# Fitting a nanobody to a bacterial helix-turn-helix protein

The target was a bacterial protein containing an HTH cro/C1-type domain. Its site combined a strand near the C-terminus with neighboring helices bearing both hydrophobic and charged side chains.

Target sequence: MKQISEARTFDELLDIKYGKFGTEKRDEFEVKAKAFIVGEMIKEARKEAHLTQEQLATKTGTKKSYISRLENGKIDIQISTLFKIFEEGLGKRLGFTML

Starting nanobody: EVQLLESGGGLVQPGGSLRLSCAASGFSISDKFMSWVRQAPGKGPEWVSGIDDGEGNTYYADSVKGRFTISRDNSKNTLYLQMNSLRAEDTAVYYCARGYIVGRWLFWEYRGQGTLVTVSS

All structures and binding effects here were computed, and confirming them would take experiments. Each mutant was made from the incumbent, the best design up to that point, and compared with it. Residues are numbered sequentially along each chain, without an antibody numbering scheme.

## CDR3 along the target's strand

The first mutant paired W105L with E109D in the nanobody's CDR3 loop. Trp105 had rested on the target's Phe96, Thr97 and Met98, while Glu109 only grazed its Phe86, Lys92, Arg93 and Leu94. Predicted binding was essentially unchanged, and the starting design stayed. Leucine still reached Phe96 and Met98, suggesting that the large indole ring was dispensable.

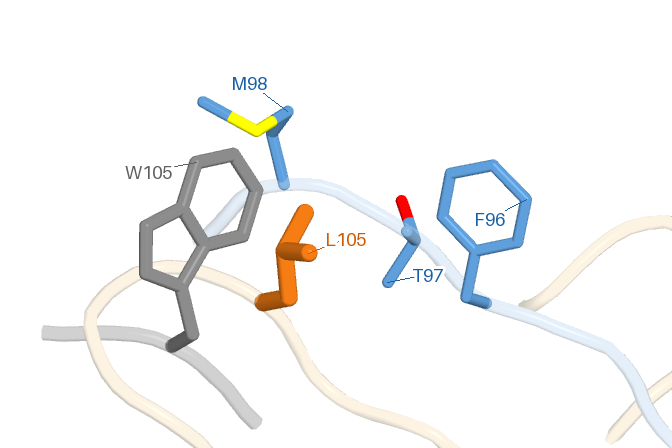
W105L beside target Phe96, Thr97 and Met98, with the old side chain gray, the new one orange and target residues blue. In every panel, a dashed line is a polar contact in that particular model; the discussion ignores those that don't recur across predictions.

R104K replaced an arginine that formed a salt bridge with target Asp11, touched Phe21 and shared a backbone hydrogen bond with Leu99. The edit made little predicted difference and was dropped. Lysine lost the salt bridge but kept the rest, so that charge pair probably contributed little.

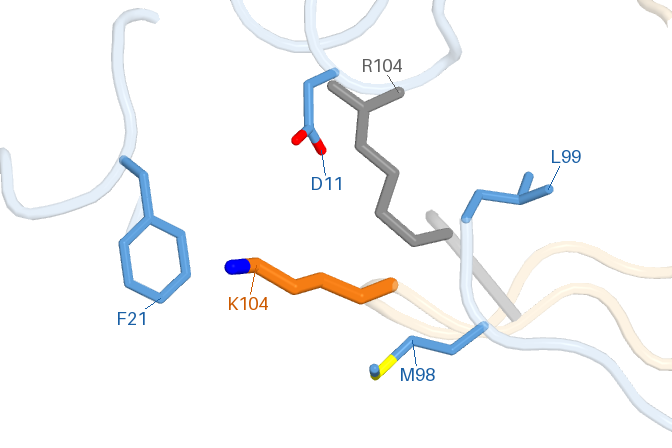
R104K with target Asp11, Phe21, Met98 and Leu99.

E109K reversed the charge of the glutamate lying loosely against target Phe86 and Lys92 through Leu94. It was predicted to impair binding and was discarded. No reliable pose emerged, though repulsion from the target's positive Lys92 and Arg93 was a plausible cause.

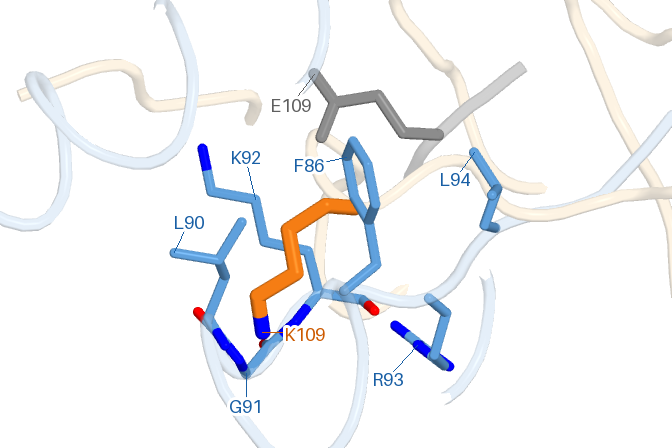
E109K laid onto the earlier pose, near target Phe86, Lys92, Arg93 and Leu94.

W105V and W108Y exchanged two tryptophans. Trp105 had covered target Phe96 through Met98, and Trp108 had lain against Gly95 and Phe96, its backbone hydrogen-bonded to Gly95. The pair was predicted to improve binding and became the incumbent. Val105 still touched Phe96 and Met98, and Tyr108 preserved its predecessor's contacts. Smaller side chains may have fitted the strand more comfortably, but neither edit could be credited alone.

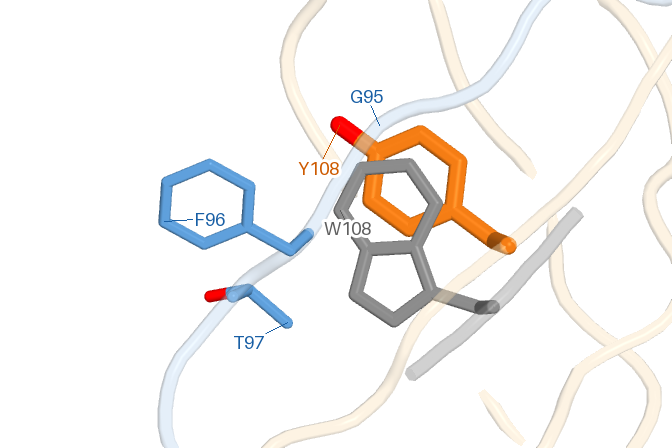
W108Y against target Gly95, Phe96 and Thr97.

Next came L106I with Y108F. Leu106 had bonded to the backbone of target Thr97 and touched Thr97 and Leu99, while Tyr108 sat on Gly95 and Phe96. Together the edits were predicted to impair binding, so neither was kept. Both positions retained their contacts, although the nanobody's Phe33 lost touch with target Leu99. Altered branching or the missing hydroxyl could have been responsible.

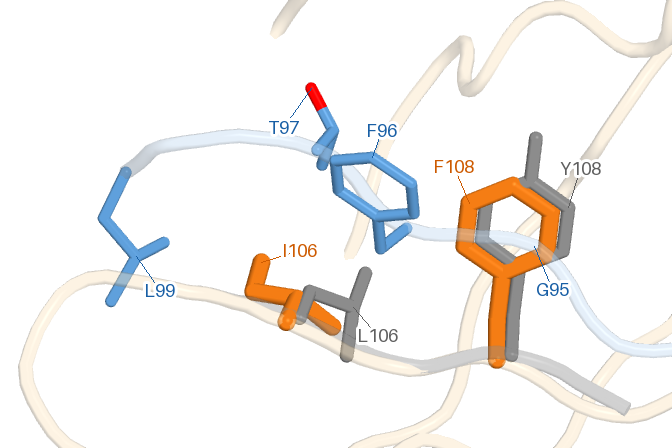
L106I and Y108F alongside target Gly95, Phe96, Thr97 and Leu99.

R104L removed the charge from a residue that, in this incumbent, only made a backbone hydrogen bond to target Leu99. Predicted binding held steady, and the incumbent remained. Leucine made the same bond, as might be expected of an interaction that uses no side-chain atoms.

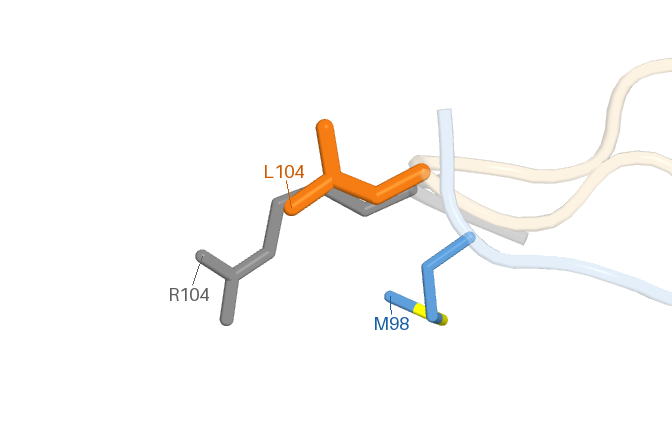
R104L next to target Met98.

## Where the helices meet the strand

One mutant combined R98Y, V102W and G103I. Arg98 had formed a salt bridge with target Glu48, Val102 had nestled against Lys34, Ile37 and Val38, and Gly103 had brushed Lys34. The combination was predicted to impair binding severely and was rejected. Without a dependable pose, the lost charge pair and the added bulk beside the helix remained only suspects.

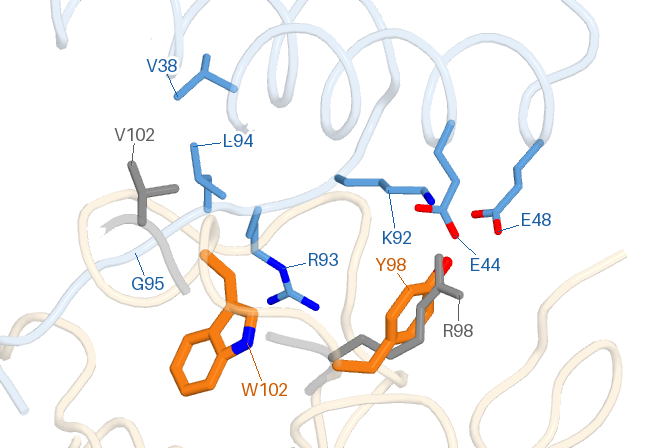
V102W and R98Y laid onto the earlier pose, with target residues including Val38, Glu44, Glu48 and Lys92.

Y108H and E109D altered the tyrosine on target Gly95 and Phe96 and a glutamate that now paired with target Lys92, close to Glu48. A large impairment of binding was predicted, and the incumbent stood. His108 added a hydrogen bond to target Thr97, but Asp109 lost the salt bridge while staying near the negative Glu48. Contacts elsewhere also rearranged, with the nanobody's Gly112 releasing target Arg93. The losses apparently outweighed the gains.

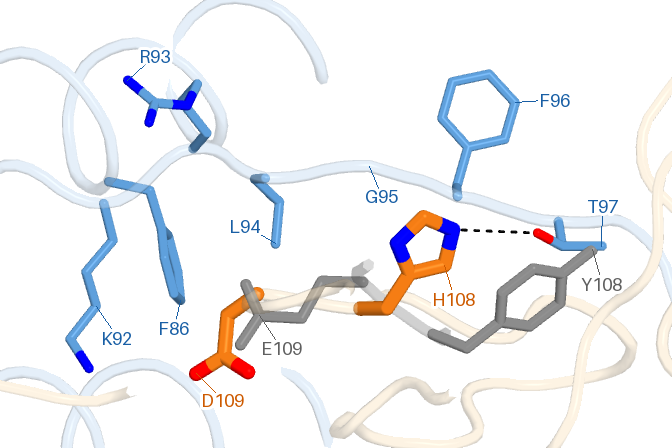
Y108H and E109D near target Phe86 and Lys92 through Thr97, with the old binder laid onto the new pose.

V102W then appeared alone, enlarging the valine that met target Lys34, Ile37 and Val38. This was predicted to impair binding and was not retained. Tryptophan reached Glu30 and Ala33 but left Val38, while the nanobody's Val105 and Phe107 lost contact with target Phe96 and Leu94, respectively. The bulky ring seemed to disturb the loop's fit along the strand.

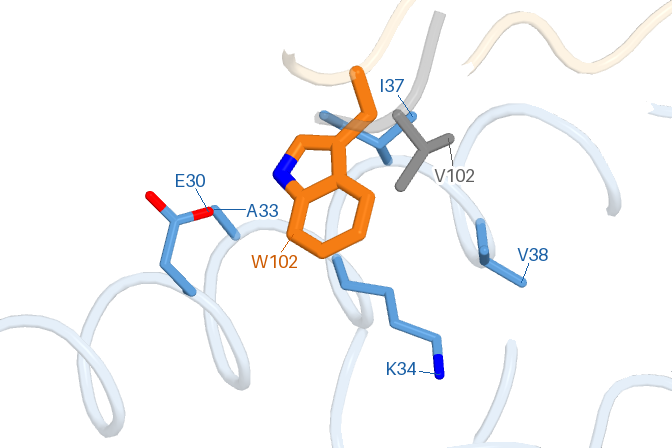
V102W among target Glu30, Ala33, Lys34, Ile37 and Val38.

R98D put an acid in place of the arginine that paired with target Glu48, near Lys92. The reversal was predicted to impair binding greatly, and arginine stayed. The mutant could not be placed reliably, but turning an attraction to Glu48 into a repulsion offered a likely explanation.

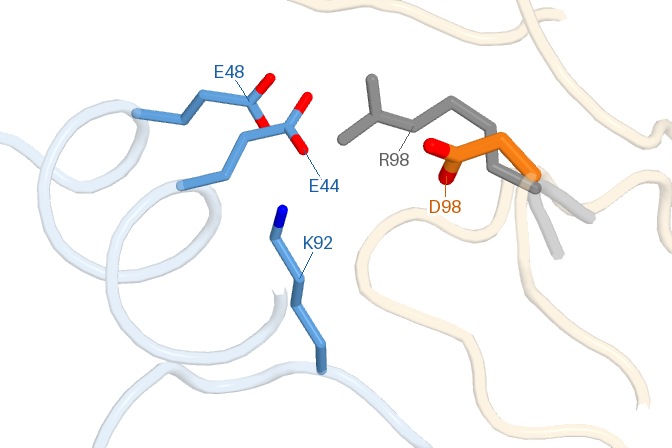
R98D laid onto the earlier pose, near target Glu44, Glu48 and Lys92.

R104G, Y108W and E109Q arrived together. The old residues had supplied backbone bonds to target Leu99 and Gly95 and a salt bridge to Lys92, respectively. Predicted to impair binding sharply, the set was discarded. It gave no trustworthy structure, so glycine's flexibility, tryptophan's bulk and the missing charge could not be told apart as causes.

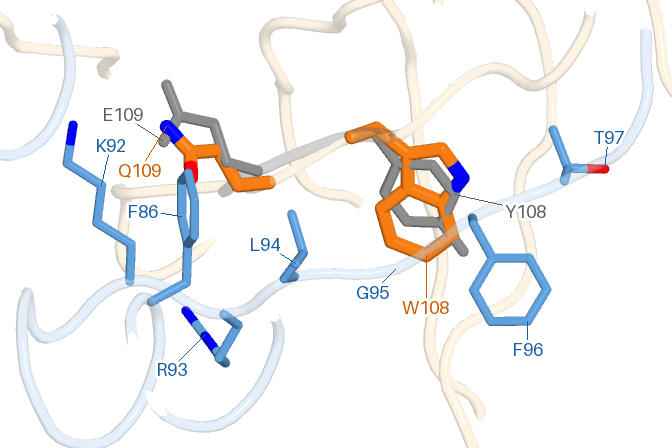
Y108W and E109Q laid onto the earlier pose, beside target Phe86 and Lys92 through Thr97.

F107L trimmed a phenylalanine lodged among the target's Met41, Ile79, Leu82, Leu94 and Phe96. The edit was predicted to improve binding and was carried forward. Leucine touched just Met41 and Leu82, so contacts alone did not explain the gain. Perhaps a smaller hydrophobic side chain entered this pocket with less strain.

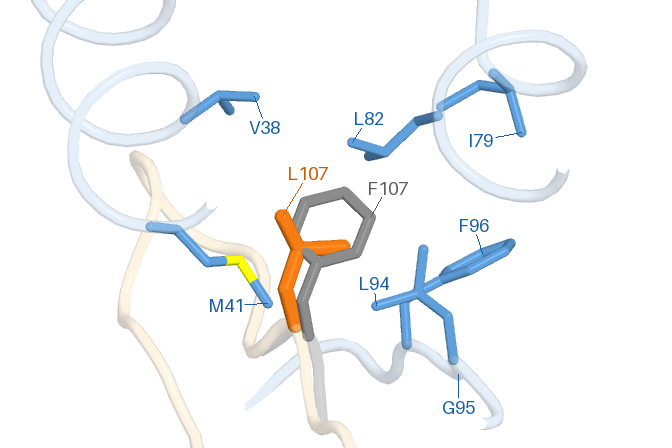
F107L amid target residues including Met41, Ile79, Leu82, Leu94 and Phe96.

## The flanks of the hydrophobic pocket

V102T, R104E and Y110F changed the valine on the target helix, the arginine bonded to target Leu99, and a tyrosine that lay against target Arg93 and paired with its backbone. The mutant was set aside, as its edits were predicted to impair binding heavily. The backbone bonds at 104 and 110 survived, but Thr102 lost target Val38, and the nanobody's Glu109 lost target Phe86. A polar hydroxyl on the hydrophobic helix face may have contributed, though no edit was isolated.

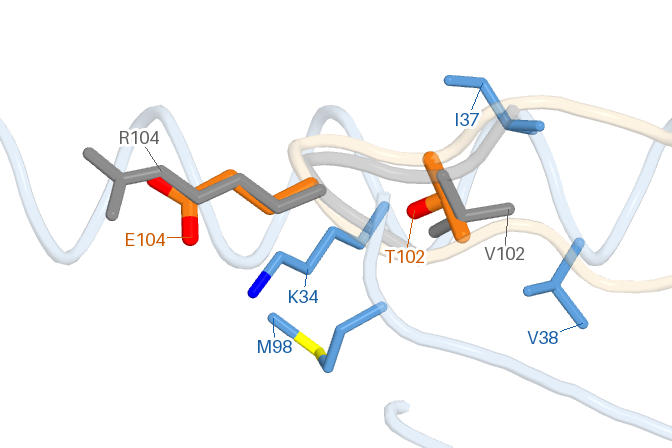
V102T and R104E with target Lys34, Ile37, Val38 and Met98.

Another mutant carried Y100I, I101Y and Y108L. Tyr100 had touched target Met41 and hydrogen-bonded to Glu44, Ile101 had skimmed Ile37 and Leu99, and Tyr108 had lain on Gly95 and Phe96. These edits were predicted to impair binding drastically and went no further. No credible pose was available to show why, although isoleucine could not have reproduced tyrosine's side-chain hydrogen bonding.

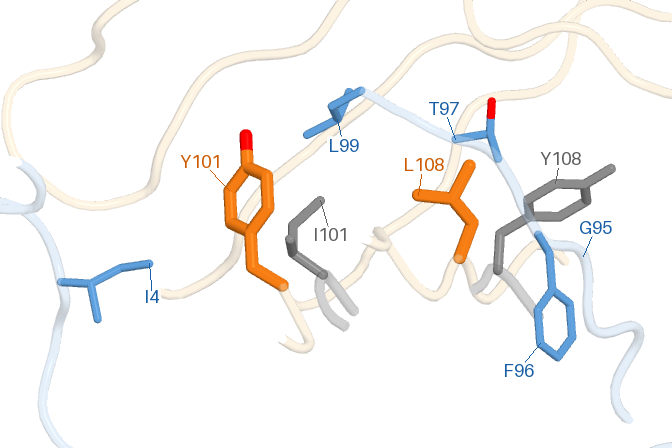
I101Y and Y108L with target Ile4, Gly95, Phe96, Thr97 and Leu99.

Y110E replaced the tyrosine that contacted target Arg93 and bonded to its backbone. Binding was predicted to be about the same, leaving the incumbent in place. Glutamate gave up those interactions and sat near target Glu48, but it formed a salt bridge with Lys92 that may have offset the costs.

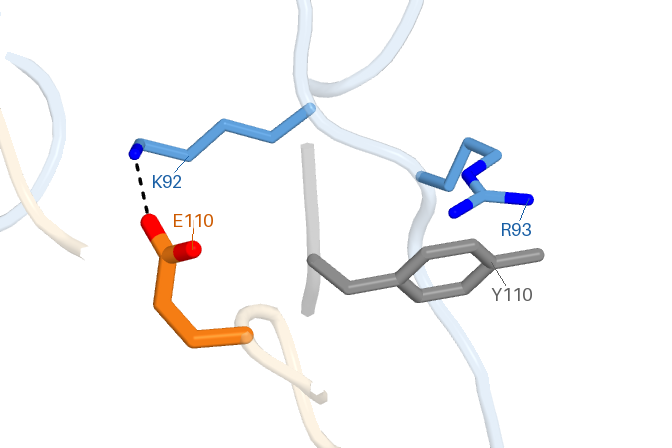
Y110E beside target Lys92 and Arg93.

I101L, R104K and E109I followed. Ile101 had made only glancing contact with target Ile37 and Leu99, and Arg104 had bonded to the Leu99 backbone. Glu109 had touched target Phe86 and paired with Lys92, near the like-charged Glu48. The trio was predicted to improve binding, giving a new incumbent.

Leu101 settled onto target Leu99, Lys104 kept the backbone bond, and Ile109 lay against Phe86, Lys92 and Leu94. The nanobody's Gln39 and Tyr110 gained hydrogen bonds to target Arg93 as Tyr95 and Gly112 lost theirs. Since R104K had earlier been neutral, closer hydrophobic packing and relief of repulsion from Glu48 seemed likelier reasons, though their shares were unknown.

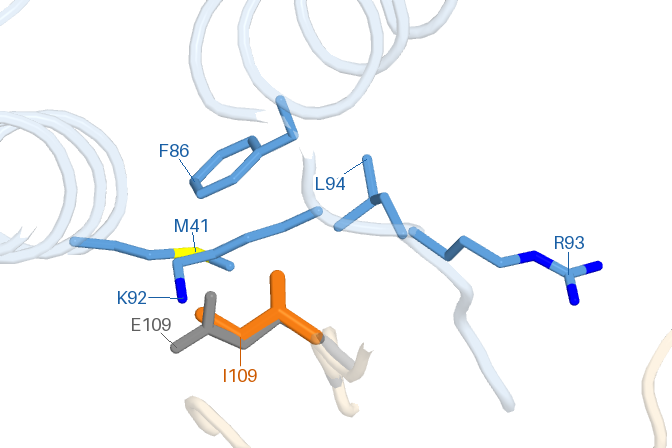
E109I among target Met41, Phe86, Lys92, Arg93 and Leu94.

L101F and V102E altered the leucine on target Leu99 and the valine against Lys34, Ile37 and Val38. The prediction was for greatly impaired binding, and both were dropped. Phe101 still reached Leu99, but Glu102 kept only Ile37 and approached the target's negative Glu30. The pose shifted, and the nanobody's Leu107 lost target Leu82. An acid probably suited this helix face poorly, although phenylalanine may have shared the blame.

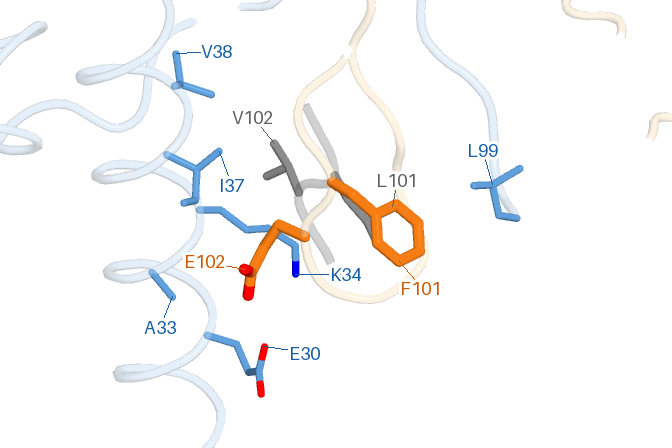
V102E and L101F with target Glu30, Ala33, Lys34, Ile37, Val38 and Leu99.

Y110D removed a tyrosine that now held target Arg93 through packing, backbone pairing and a further hydrogen bond. It was predicted to impair binding, so tyrosine remained. Aspartate traded those contacts for a salt bridge to target Lys92. Glutamate had made a similar trade without penalty, suggesting that aspartate's shorter reach mattered or that tyrosine was worth more in this incumbent.

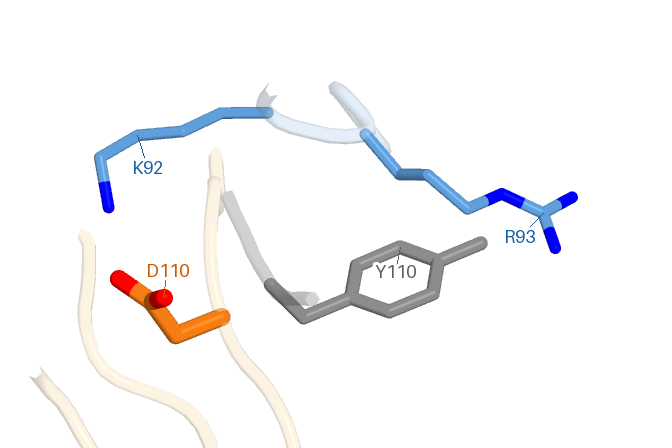
Y110D beside target Lys92 and Arg93.

## The interface as a whole

The best design carried I101L, R104K, W105V, F107L, W108Y and E109I. Together these edits were predicted to improve binding greatly over the start, and the interface was modelled with confidence.

Final nanobody: EVQLLESGGGLVQPGGSLRLSCAASGFSISDKFMSWVRQAPGKGPEWVSGIDDGEGNTYYADSVKGRFTISRDNSKNTLYLQMNSLRAEDTAVYYCARGYLVGKVLLYIYRGQGTLVTVSS

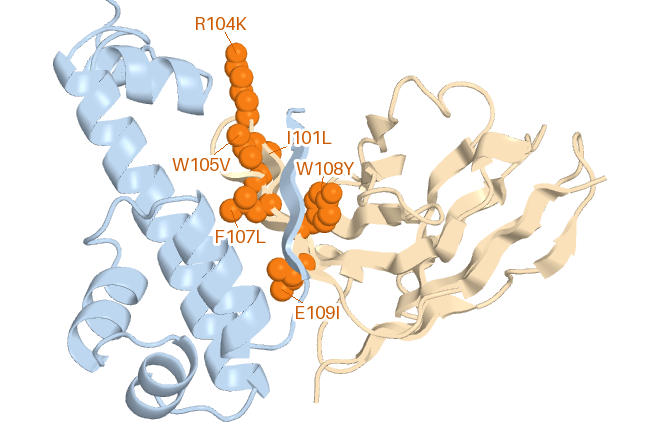
The whole final complex, with the target pale blue, the binder pale orange and side chains that differ from the start as orange spheres.

The predictions favored a CDR3 that paired with the target's strand and tail, joining the backbones of binder positions 104, 106, 108 and 110 to target Leu99, Thr97, Gly95 and Arg93. Around that pairing they favored modest hydrophobic side chains: leucine at 107 against target Met41 and Leu82, and valine at 102 against Ile37 and Val38. Leucine at 101, valine at 105, tyrosine at 108 and isoleucine at 109 were supported only in combinations. Position 106 kept its leucine, while 104 tolerated arginine, lysine or leucine.

At the polar rim, the favored design retained Arg98 opposite target Glu48, Tyr110 on Arg93, and Lys32 and Tyr100 opposite Glu44, although those last two were never tested alone. The predictions argued against an aspartate at 98 or 110, a lysine at 109 and a bulky ring at 102, and less directly against a polar or acidic residue on the helix face that Val102 covered.